The target is a DUF222 domain-containing protein from Mycobacteriaceae.

Target sequence: MSTTARRPEPIGIDDDFELLEEQIAALKELARLDDVPEGRAYDFGIRWGAALAGRFRRLVHYSCLGVLDEPAERRFQSLCGDLRSVSELIERFDLARPRFTDTPSHPTLR

Starting minibinder: MSKLDKIIEEVKEMFEEYFDQYEEIFDDLDERFKKRIKEIFYAFLEDLEYYKHDFEGFSYEELIKIIKDMFDLMQEFLQFQFEKFKKKKKQ

The predicted pose of the binder on its target:
């Protein structure tokens, strides 16, 4: 009767974290260069936006639904802090902005 | 066809409409850029298929919300890149 079983353990969480953390590090490296080749900045921007729309957005929803275990949730919160810490760089490079909650998908109650 | 398969099919159709909508822009774009955009979108679909076991515990409404939200952000991002590329082609 009470099969309030937890949702299945997430697949690919470690890969998602690793990729997103690498993207943040790469952004910081781009910011340290005096002259960034236009094609390199463009390619980076594409990968950045795709990662946010797919891999990061999934993690946000998983966090909101409580399916991340304690270590993964801590890693997720650390990732969010890192993303916030590079907000100026995100704006400077005209990158897609991360969304940290699922709230924008909720209709306003009436 | 499973619930997830139906959602993925709808997302494919929306992408195809999006791509057609910007046909004029695409005709001016580098073929490498067009190919890269399609590769990113298909990689996104492969990720959804890979994650389908994660989604087993979610209700249909939860699945719709999550997947459409992810697609909406992908589409917003692709629009953002198209606008940047349009500016660049005038160099």
């Amino acid at each position: 009767m009470s099969t309030t079983a937890r949702r299945p353990e997430p697949i690919g969480i470690d890969d998602d974290f690793e990729l997103l953390e690498e993207q943040i590090a790469a952004l910081k490296e781009l910011a340290r260069l005096d002259d960034v080749p236009e094609g390199r900045a463009y390619d980076f921007g594409i990968r950045w936006g795709a990662a946010l729309a797919g891999r990061f957005r999934r993690l946000v929803h998983y966090s909101c639904l409580g399916v991340l275990d304690e270590p993964a949730e801590r890693r997720f919160q650390s990732l969010c802090g890192d993303l916030r810490s590079v907000s100026e760089l995100i704006e400077r490079f005209d990158l897609a902005r991360p969304r940290f909650t699922d709230t924008p998908s909720h209709p306003t109650l009436r | 066809m499973s619930k997830l398969d139906k959602i993925i099919e709808e997302v494919k159709e929306m992408f195809e409409e999006y791509f057609d909508q910007y046909e004029e822009i695409f005709d001016d774009l580098d073929e490498r850029f067009k190919k890269r955009i399609k590769e990113i979108f298909y990689a996104f679909l492969e990720d959804l298929e890979y994650y389908k076991h994660d989604f087993e515990g979610f209700s249909y409404e939860e699945l719709i919300k999550i997947i459409k939200d992810m697609f909406d952000l992908m589409q917003e991002f692709l629009q953002f890149q198209f606008e940047k590329f349009k500016k660049k082609k005038k160099q």

Every structure here, and every verdict on whether binding rises, falls or holds, is computed rather than measured.

## Candidate 1

Q: Imagine the starting design, our first baseline, with L73S+K88R. Binder Leu73 rests against target Ala53, Arg57 and Arg99, and binder Lys88 forms a salt bridge with target Glu38. How would affinity compare?

A: Predicted affinity is much higher, and this becomes the baseline. Ser73 still touches target Ala53 and hydrogen-bonds to Arg99, while binder Arg88 keeps the bridge. A small hydroxyl may suit the arginine-lined site better than leucine, though neither swap is tested alone.

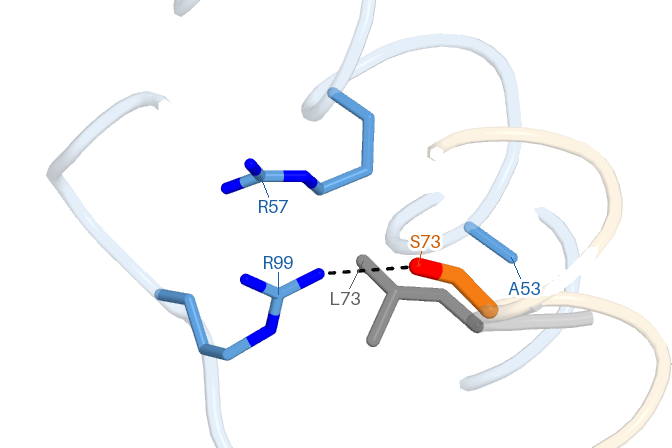
L73S beside target Ala53, Arg57 and Arg99, with the old side chain gray, the new one orange and target residues blue. Each close-up shows one of several predicted models, with close polar atoms joined by dashes; some don't hold up in repeat predictions, and the text doesn't count them.

## Candidate 2

Q: Binder Asp69 pairs with target Arg57 and Arg99 and hydrogen-bonds to His61; binder Phe80 lies against target Asp94. Is D69Y+F80D favourable?

A: No, it is predicted to be strongly unfavourable. The binder cannot be placed reliably, so its new contacts are unknown. Removing the arginines' negative partner and putting an acid near target Asp94 could both hurt.

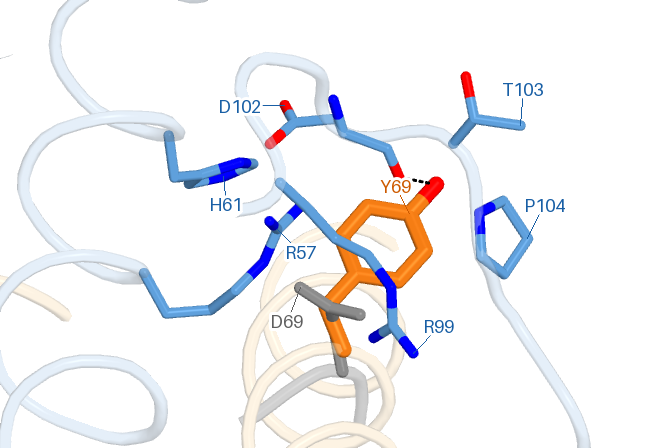
D69Y with target Arg57, His61 and Arg99.

## Candidate 3

Q: Binder Tyr51 contacts target Asp16 and Arg58, and binder Gly57 grazes target Arg6. Binder Asp54 pairs with target Arg58 and hydrogen-bonds to Tyr62 and the Ile11 backbone. Does Y51N+D54W+G57D bind more tightly than the baseline?

A: No, it is predicted to bind less tightly. Trp54 lies against target Pro10, Ile11, Tyr62 and Val67 without aspartate's polar bonds, while binder Asn51 and Asp57 hardly reach the target. Extra hydrophobic surface apparently cannot repay these losses.

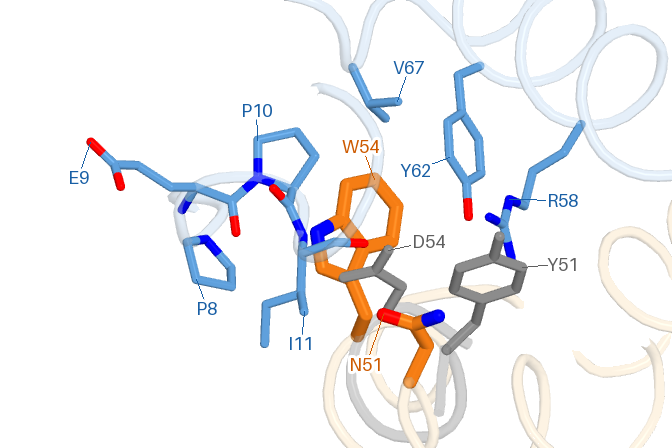
D54W and Y51N among target Pro10, Ile11, Arg58, Tyr62 and Val67.

## Candidate 4

Q: Binder Phe33 touches target Tyr42, and binder Glu62 touches target Leu65. How would a version differing only by F33L+E62T compare?

A: Computed affinity is roughly unchanged, and the baseline stays. Leu33 only brushes target Ile46, while binder Thr62 keeps the leucine contact. Neither original side chain seems essential, although new contacts with target Pro107 and Leu109 elsewhere may compensate.

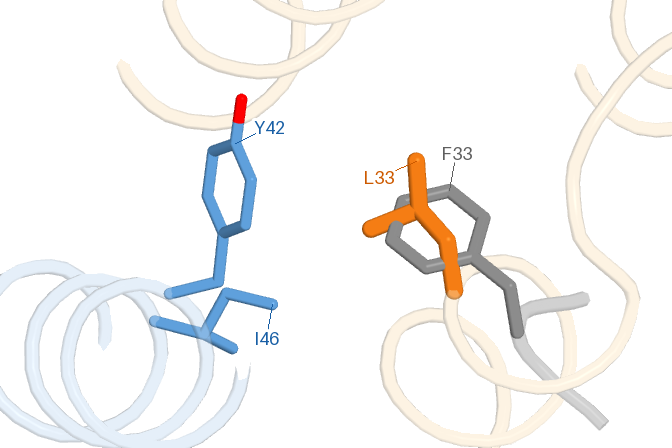
F33L near target Tyr42 and Ile46.

## Candidate 5

Q: Binder Asp47 pairs with target Arg55, binder Glu62 touches target Leu65, and binder Asp69 engages target Arg57, His61 and Arg99. Could you say whether D47L+E62D+D69E helps binding?

A: It is predicted to do considerable harm. Binder Leu47 touches the target without a salt bridge, and Asp62 makes little contact. Glu69 keeps target Arg57 but trades His61 and Arg99 for Thr103 and the like-charged Asp102. Side-chain length may therefore matter alongside charge, though the other swaps could contribute.

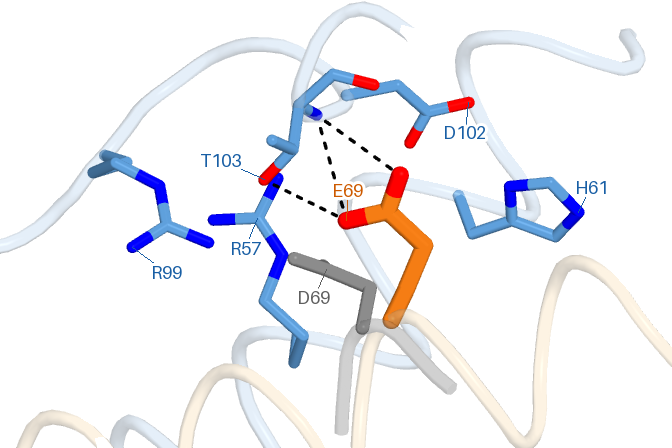
D69E with target Arg57, His61, Arg99, Asp102 and Thr103.

## Candidate 6

Q: Binder Arg36 pairs with target Asp43, binder Tyr51 contacts target Asp16 and Arg58, and binder Phe58 covers target Tyr62, Leu65 and Val67. Does R36W+Y51D+F58M tighten binding?

A: No, modelled binding is weaker. Trp36 exchanges its salt bridge for contact with target Ile46, Arg47 and Ala50, while binder Met58 keeps the same neighbours. Binder Asp51 gains a bridge to target Arg58 as binder Asp54 loses its own, suggesting that the acids compete.

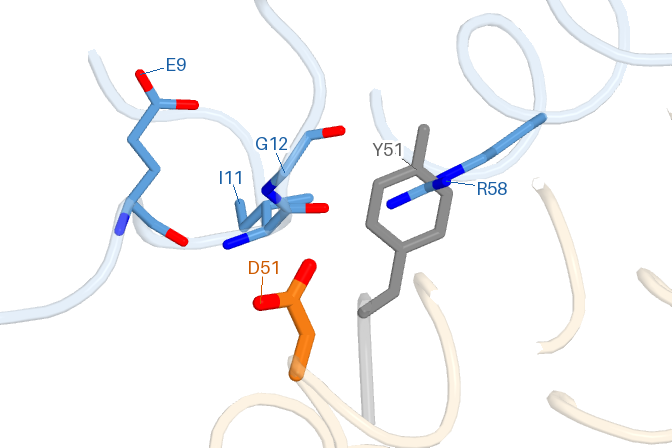
Y51D near target Ile11 and Arg58, with the old binder laid onto the new pose.

## Candidate 7

Q: Binder Lys65 touches target His61 and pairs with Asp102; binder Arg88 pairs with target Glu38. Imagine K65Y+R88L: where would affinity stand?

A: It is expected to be comparable, so the baseline stays. Both salt bridges disappear, and binder Leu88 scarcely meets the target. Tyr65 lies against target His61, Asp102 and Pro104 and hydrogen-bonds to the Asp102 backbone. Either the bridges contribute little or the tyrosine makes up for them.

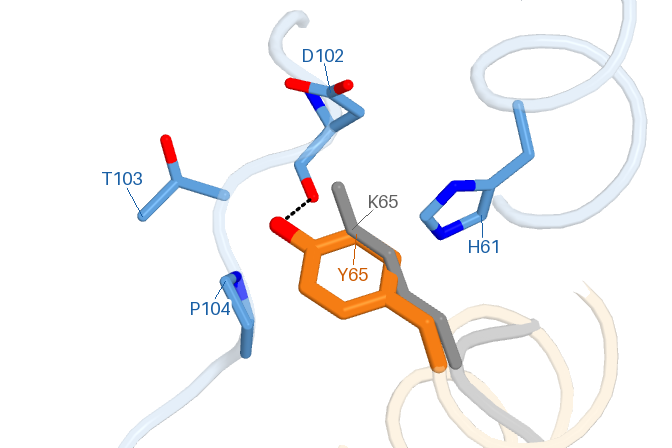
K65Y beside target His61, Asp102 and Pro104.

## Candidate 8

Q: Binder Tyr51 hydrogen-bonds to target Asp16, and binder Asp54 bonds to target Ile11, Arg58 and Tyr62. Is Y51R+D54S a favourable change?

A: No, the prediction is unfavourable. Arg51 pairs with target Asp16 and bonds to the Ile11 backbone, but sits near Arg55 and Arg58. Binder Ser54 merely touches target Ile11. Adding positive charge while removing an acid probably suits this arginine-rich patch poorly.

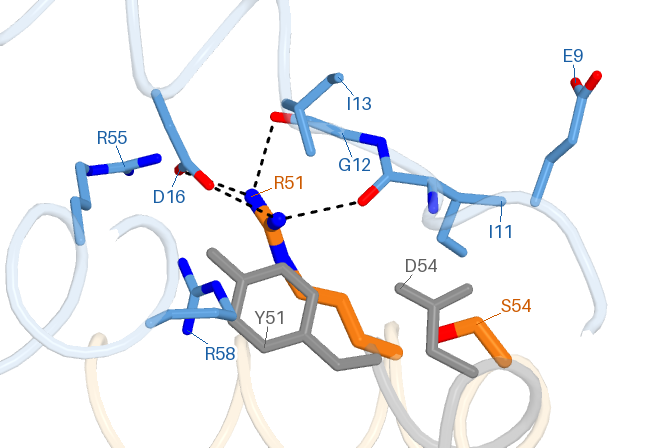
Y51R and D54S with target Ile11, Asp16, Arg55 and Arg58.

## Candidate 9

Q: Binder Tyr18, in the first helix, has no lasting target contact. Binder Arg36 pairs with target Asp43 near Arg47, and binder Gln81 touches target Ile46. Does Y18F+R36K+Q81M bind more tightly?

A: Yes, tighter binding is predicted, and all three swaps enter the baseline. Met81 spans target Tyr42 and Ile46, binder Lys36 rests against target Asp43 and Ile46, and binder Phe18 stays off the interface. Fuller coverage of a hydrophobic patch is a plausible reason, but no swap is isolated.

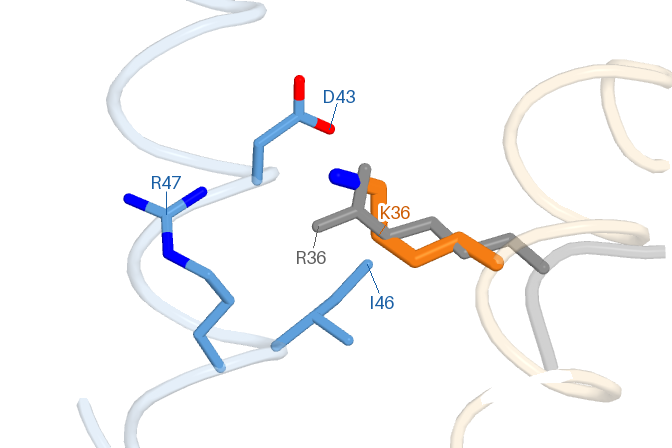
R36K beside target Asp43, Ile46 and Arg47.

## Candidate 10

Q: Binder Asp54, Lys84 and Arg88 form salt bridges with target Arg58, Asp94 and Glu38, respectively. How would affinity compare after D54V+K84H+R88I?

A: Predicted affinity is far below the baseline's. No dependable bound arrangement emerges, so new contacts cannot explain the drop. Giving up charged partners at both ends of the interface may be too costly.

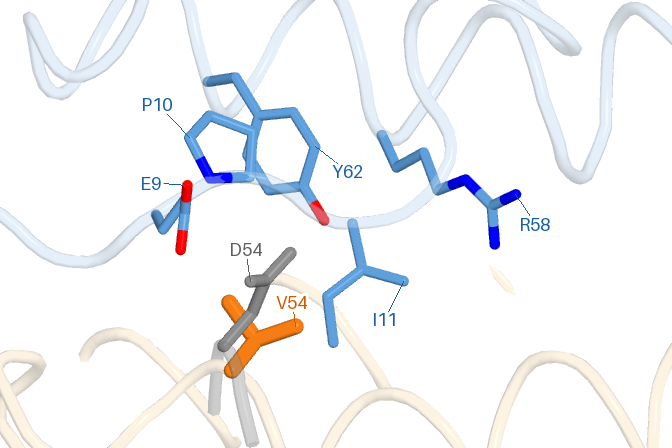
D54V with target Pro10, Ile11, Arg58 and Tyr62.

## Candidate 11

Q: Binder Asp54 links target Ile11, Arg58 and Tyr62, while binder Lys65 contacts target His61 and Asp102. Would D54G+K65R benefit binding?

A: No, it is computed to be unfavourable. Binder Gly54 and Arg65 only skim the target, and Arg65 loses the salt bridge despite keeping the charge. Glycine has no side chain to replace aspartate's bonds and may also loosen the second helix.

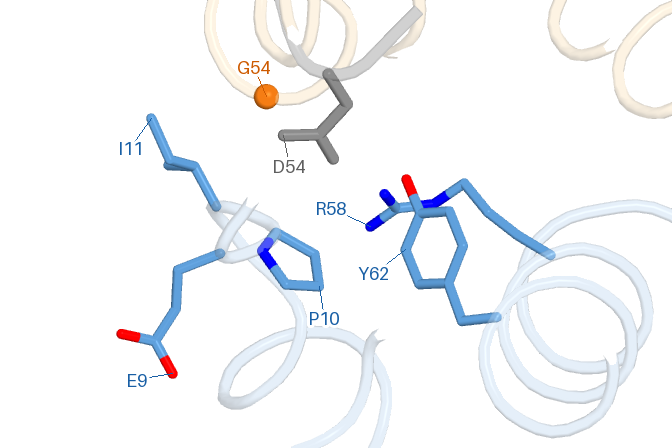
D54G near target Pro10, Ile11, Arg58 and Tyr62.

## Candidate 12

Q: Binder Tyr51 leans on target Arg58, and binder Met74 covers target Ala50 and Ala53. Does Y51D+M74V hold the target more tightly?

A: No, it is predicted to hold much less tightly. Asp51 gains a salt bridge with target Arg58, but binder Val74 reaches only target Ala53. Short, branched valine may cover the alanines poorly, and losing the tyrosine ring could add to the cost.

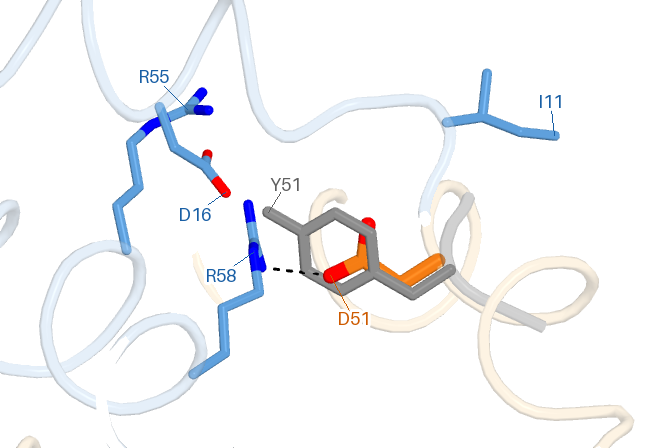
Y51D among target Ile11, Asp16, Arg55 and Arg58.

## Candidate 13

Q: Binder Phe33 touches target Tyr42 and Ile46, and binder Arg88 pairs with target Glu38. Picture the baseline with F33Y+R88Q: how does affinity compare?

A: Modelled affinity is about the same, and neither swap is kept. Tyr33 retains target Tyr42, while binder Gln88 hydrogen-bonds to target Glu38. Together with candidates 4 and 7, this suggests that both positions are tolerant.

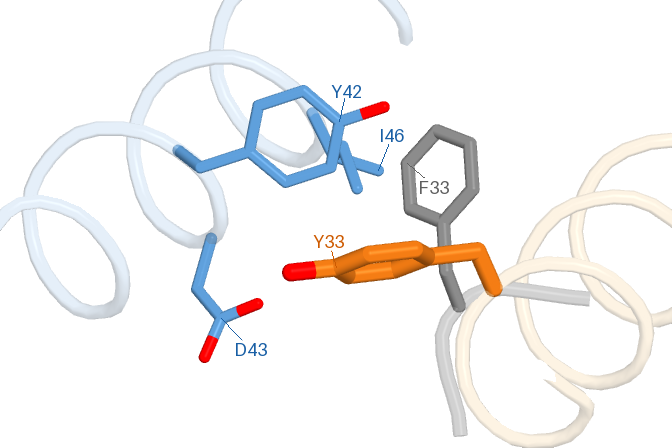
F33Y beside target Tyr42, Asp43 and Ile46.

## Candidate 14

Q: Binder Ser73 touches target Ala53 and hydrogen-bonds to Arg99; binder Met74 lies over target Ala50 and Ala53. Is S73V+M74Y favourable?

A: No, it is expected to be highly unfavourable. Val73 touches target Arg57 and Arg99 without the hydrogen bond, and binder Tyr74 keeps only target Ala53. The binder shifts, and its Asp54 loses contacts. These bulkier side chains may not fit where the helices meet closely.

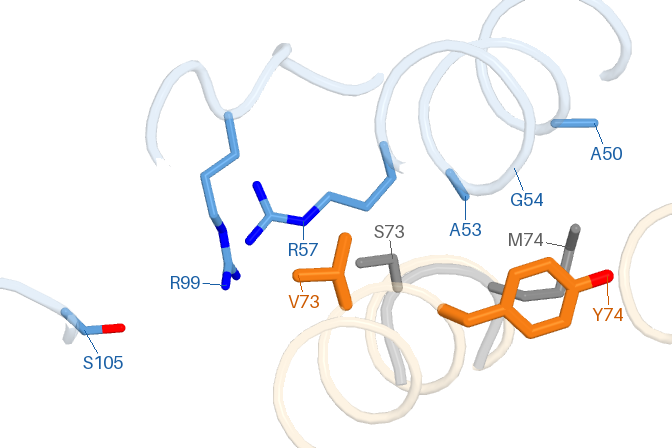
S73V and M74Y with target Ala50, Ala53, Arg57 and Arg99.

## Candidate 15

Q: Binder His53 grazes target Ile11, and binder Asp69 bonds to target Arg57, His61 and Arg99. Does H53I+D69H bind more tightly than the baseline?

A: No, predicted binding is much weaker. Binder Ile53 has no persistent contact, and His69 simply rests on target His61, without either salt bridge. As in candidates 2 and 5, the site appears to prefer a short acid.

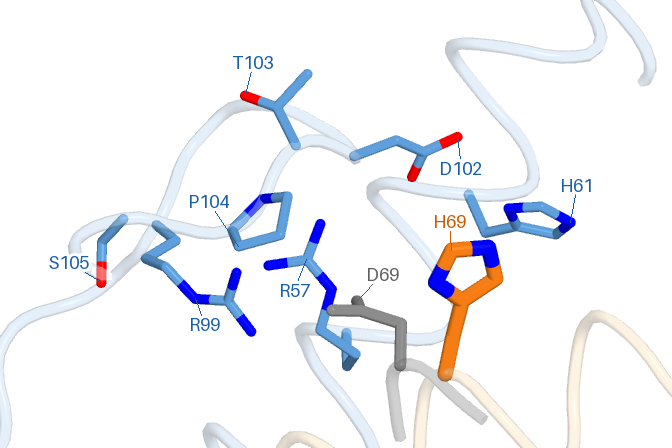
D69H near target Arg57, His61 and Arg99.

## Candidate 16

Q: Binder Lys6 lies off the interface, binder Tyr50 touches target Ile11, and binder Asp54 bonds to target Ile11, Arg58 and Tyr62. What would K6E+Y50I+D54G do to affinity?

A: Computed affinity is lower than the baseline's. Binder Glu6 remains uninvolved, and Ile50 keeps target Ile11, which binder Gly54 hardly reaches. Candidate 11 shares D54G and a similar decline, making the missing aspartate a likely, though unproven, cause.

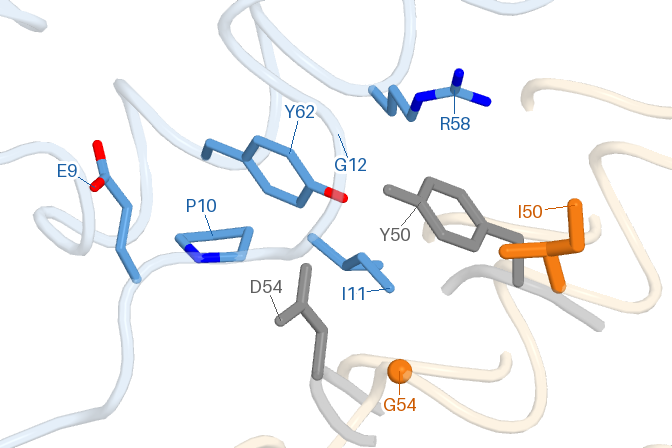
D54G and Y50I beside target Ile11, Arg58 and Tyr62.

## Candidate 17

Q: Binder Phe58, in a loop, covers target Tyr62, Leu65 and Val67, while binder Met70 lies against target Gly54 and Arg58. Could you say whether F58S+M70Q is favourable?

A: It is predicted to be very unfavourable. Binder Ser58 makes no lasting contact, Gln70 hydrogen-bonds to the target Gly54 backbone, and binder Asp54 loses its salt bridge. That hydrogen bond probably cannot replace the burial of two hydrophobic side chains.

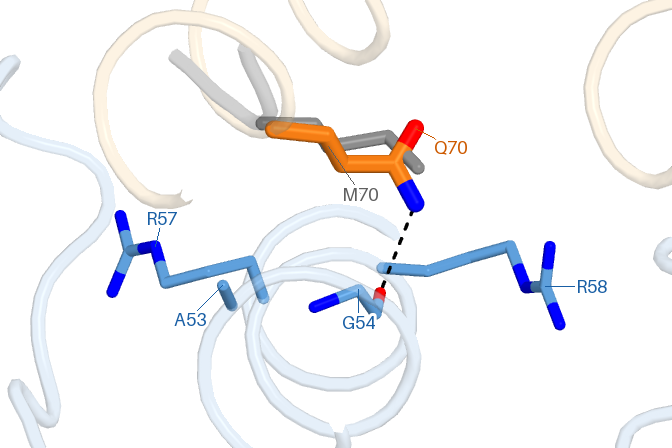
M70Q with target Ala53, Gly54, Arg57 and Arg58.

## Candidate 18

Q: Binder Met1 has no regular target partner, and binder Met81 touches target Tyr42 and Ile46. Does M1P+M81F bind more tightly?

A: Yes, it is predicted to bind more tightly and becomes the baseline. Binder Pro1 stays off the interface, Phe81 keeps both target neighbours, and binder Tyr51 gains a hydrogen bond to target Arg55. A rigid ring may cover the hydrophobic patch better, though a contribution from proline cannot be excluded.

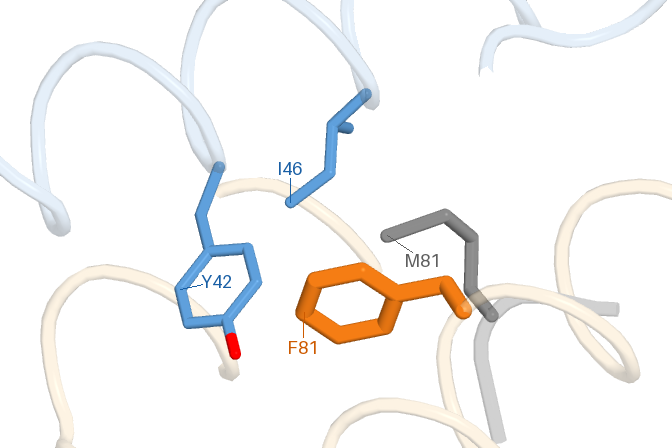
M81F beside target Tyr42 and Ile46.

## What the predictions favour

Candidate 18 is the best design overall. It carries M1P+Y18F+R36K+L73S+Q81F+K88R and is predicted to bind far better than the start.

Final sequence: PSKLDKIIEEVKEMFEEFFDQYEEIFDDLDERFKKKIKEIFYAFLEDLEYYKHDFEGFSYEELIKIIKDMFDSMQEFLQFFFEKFKKRKKQ

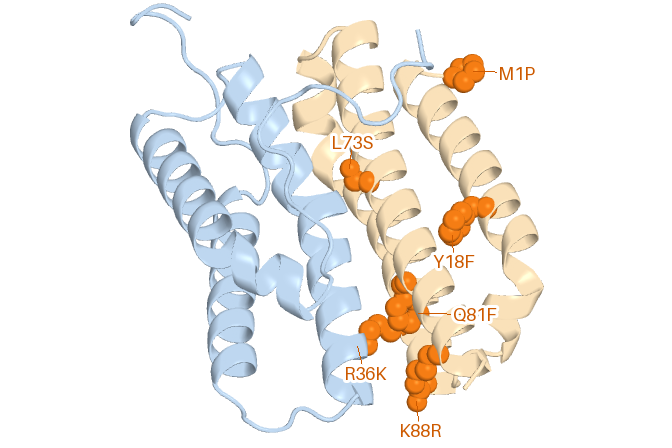
The final complex, with the target pale blue, the binder pale orange and side chains that differ from the start as orange spheres.

The binder's second and third helices and their connecting loop carry the modelled interface. Because swaps always come in groups, preferences at single positions are inferences.

The predictions favour short acids facing the target's arginines: binder Asp54 for target Arg58, Tyr62 and the Ile11 backbone, and binder Asp69 for target Arg57, His61 and Arg99. Every candidate replacing either fares worse, even with glutamate at 69. Nearby, they favour a small hydrogen-bonding serine at binder position 73, and tyrosine at 51 against target Arg58.

They also favour hydrophobic side chains matched to the surface: binder Phe58 over target Tyr62 and Leu65, flexible binder Met70 and Met74 against target Gly54 and Ala53, and binder Phe81 over target Tyr42 and Ile46. Binder positions 33, 62, 65 and 88 appear to allow some variation.

The changes to avoid, on these predictions, are removing either key aspartate, adding charge at binder position 51, making 58 and 70 polar, and placing branched or bulky side chains at 73 and 74.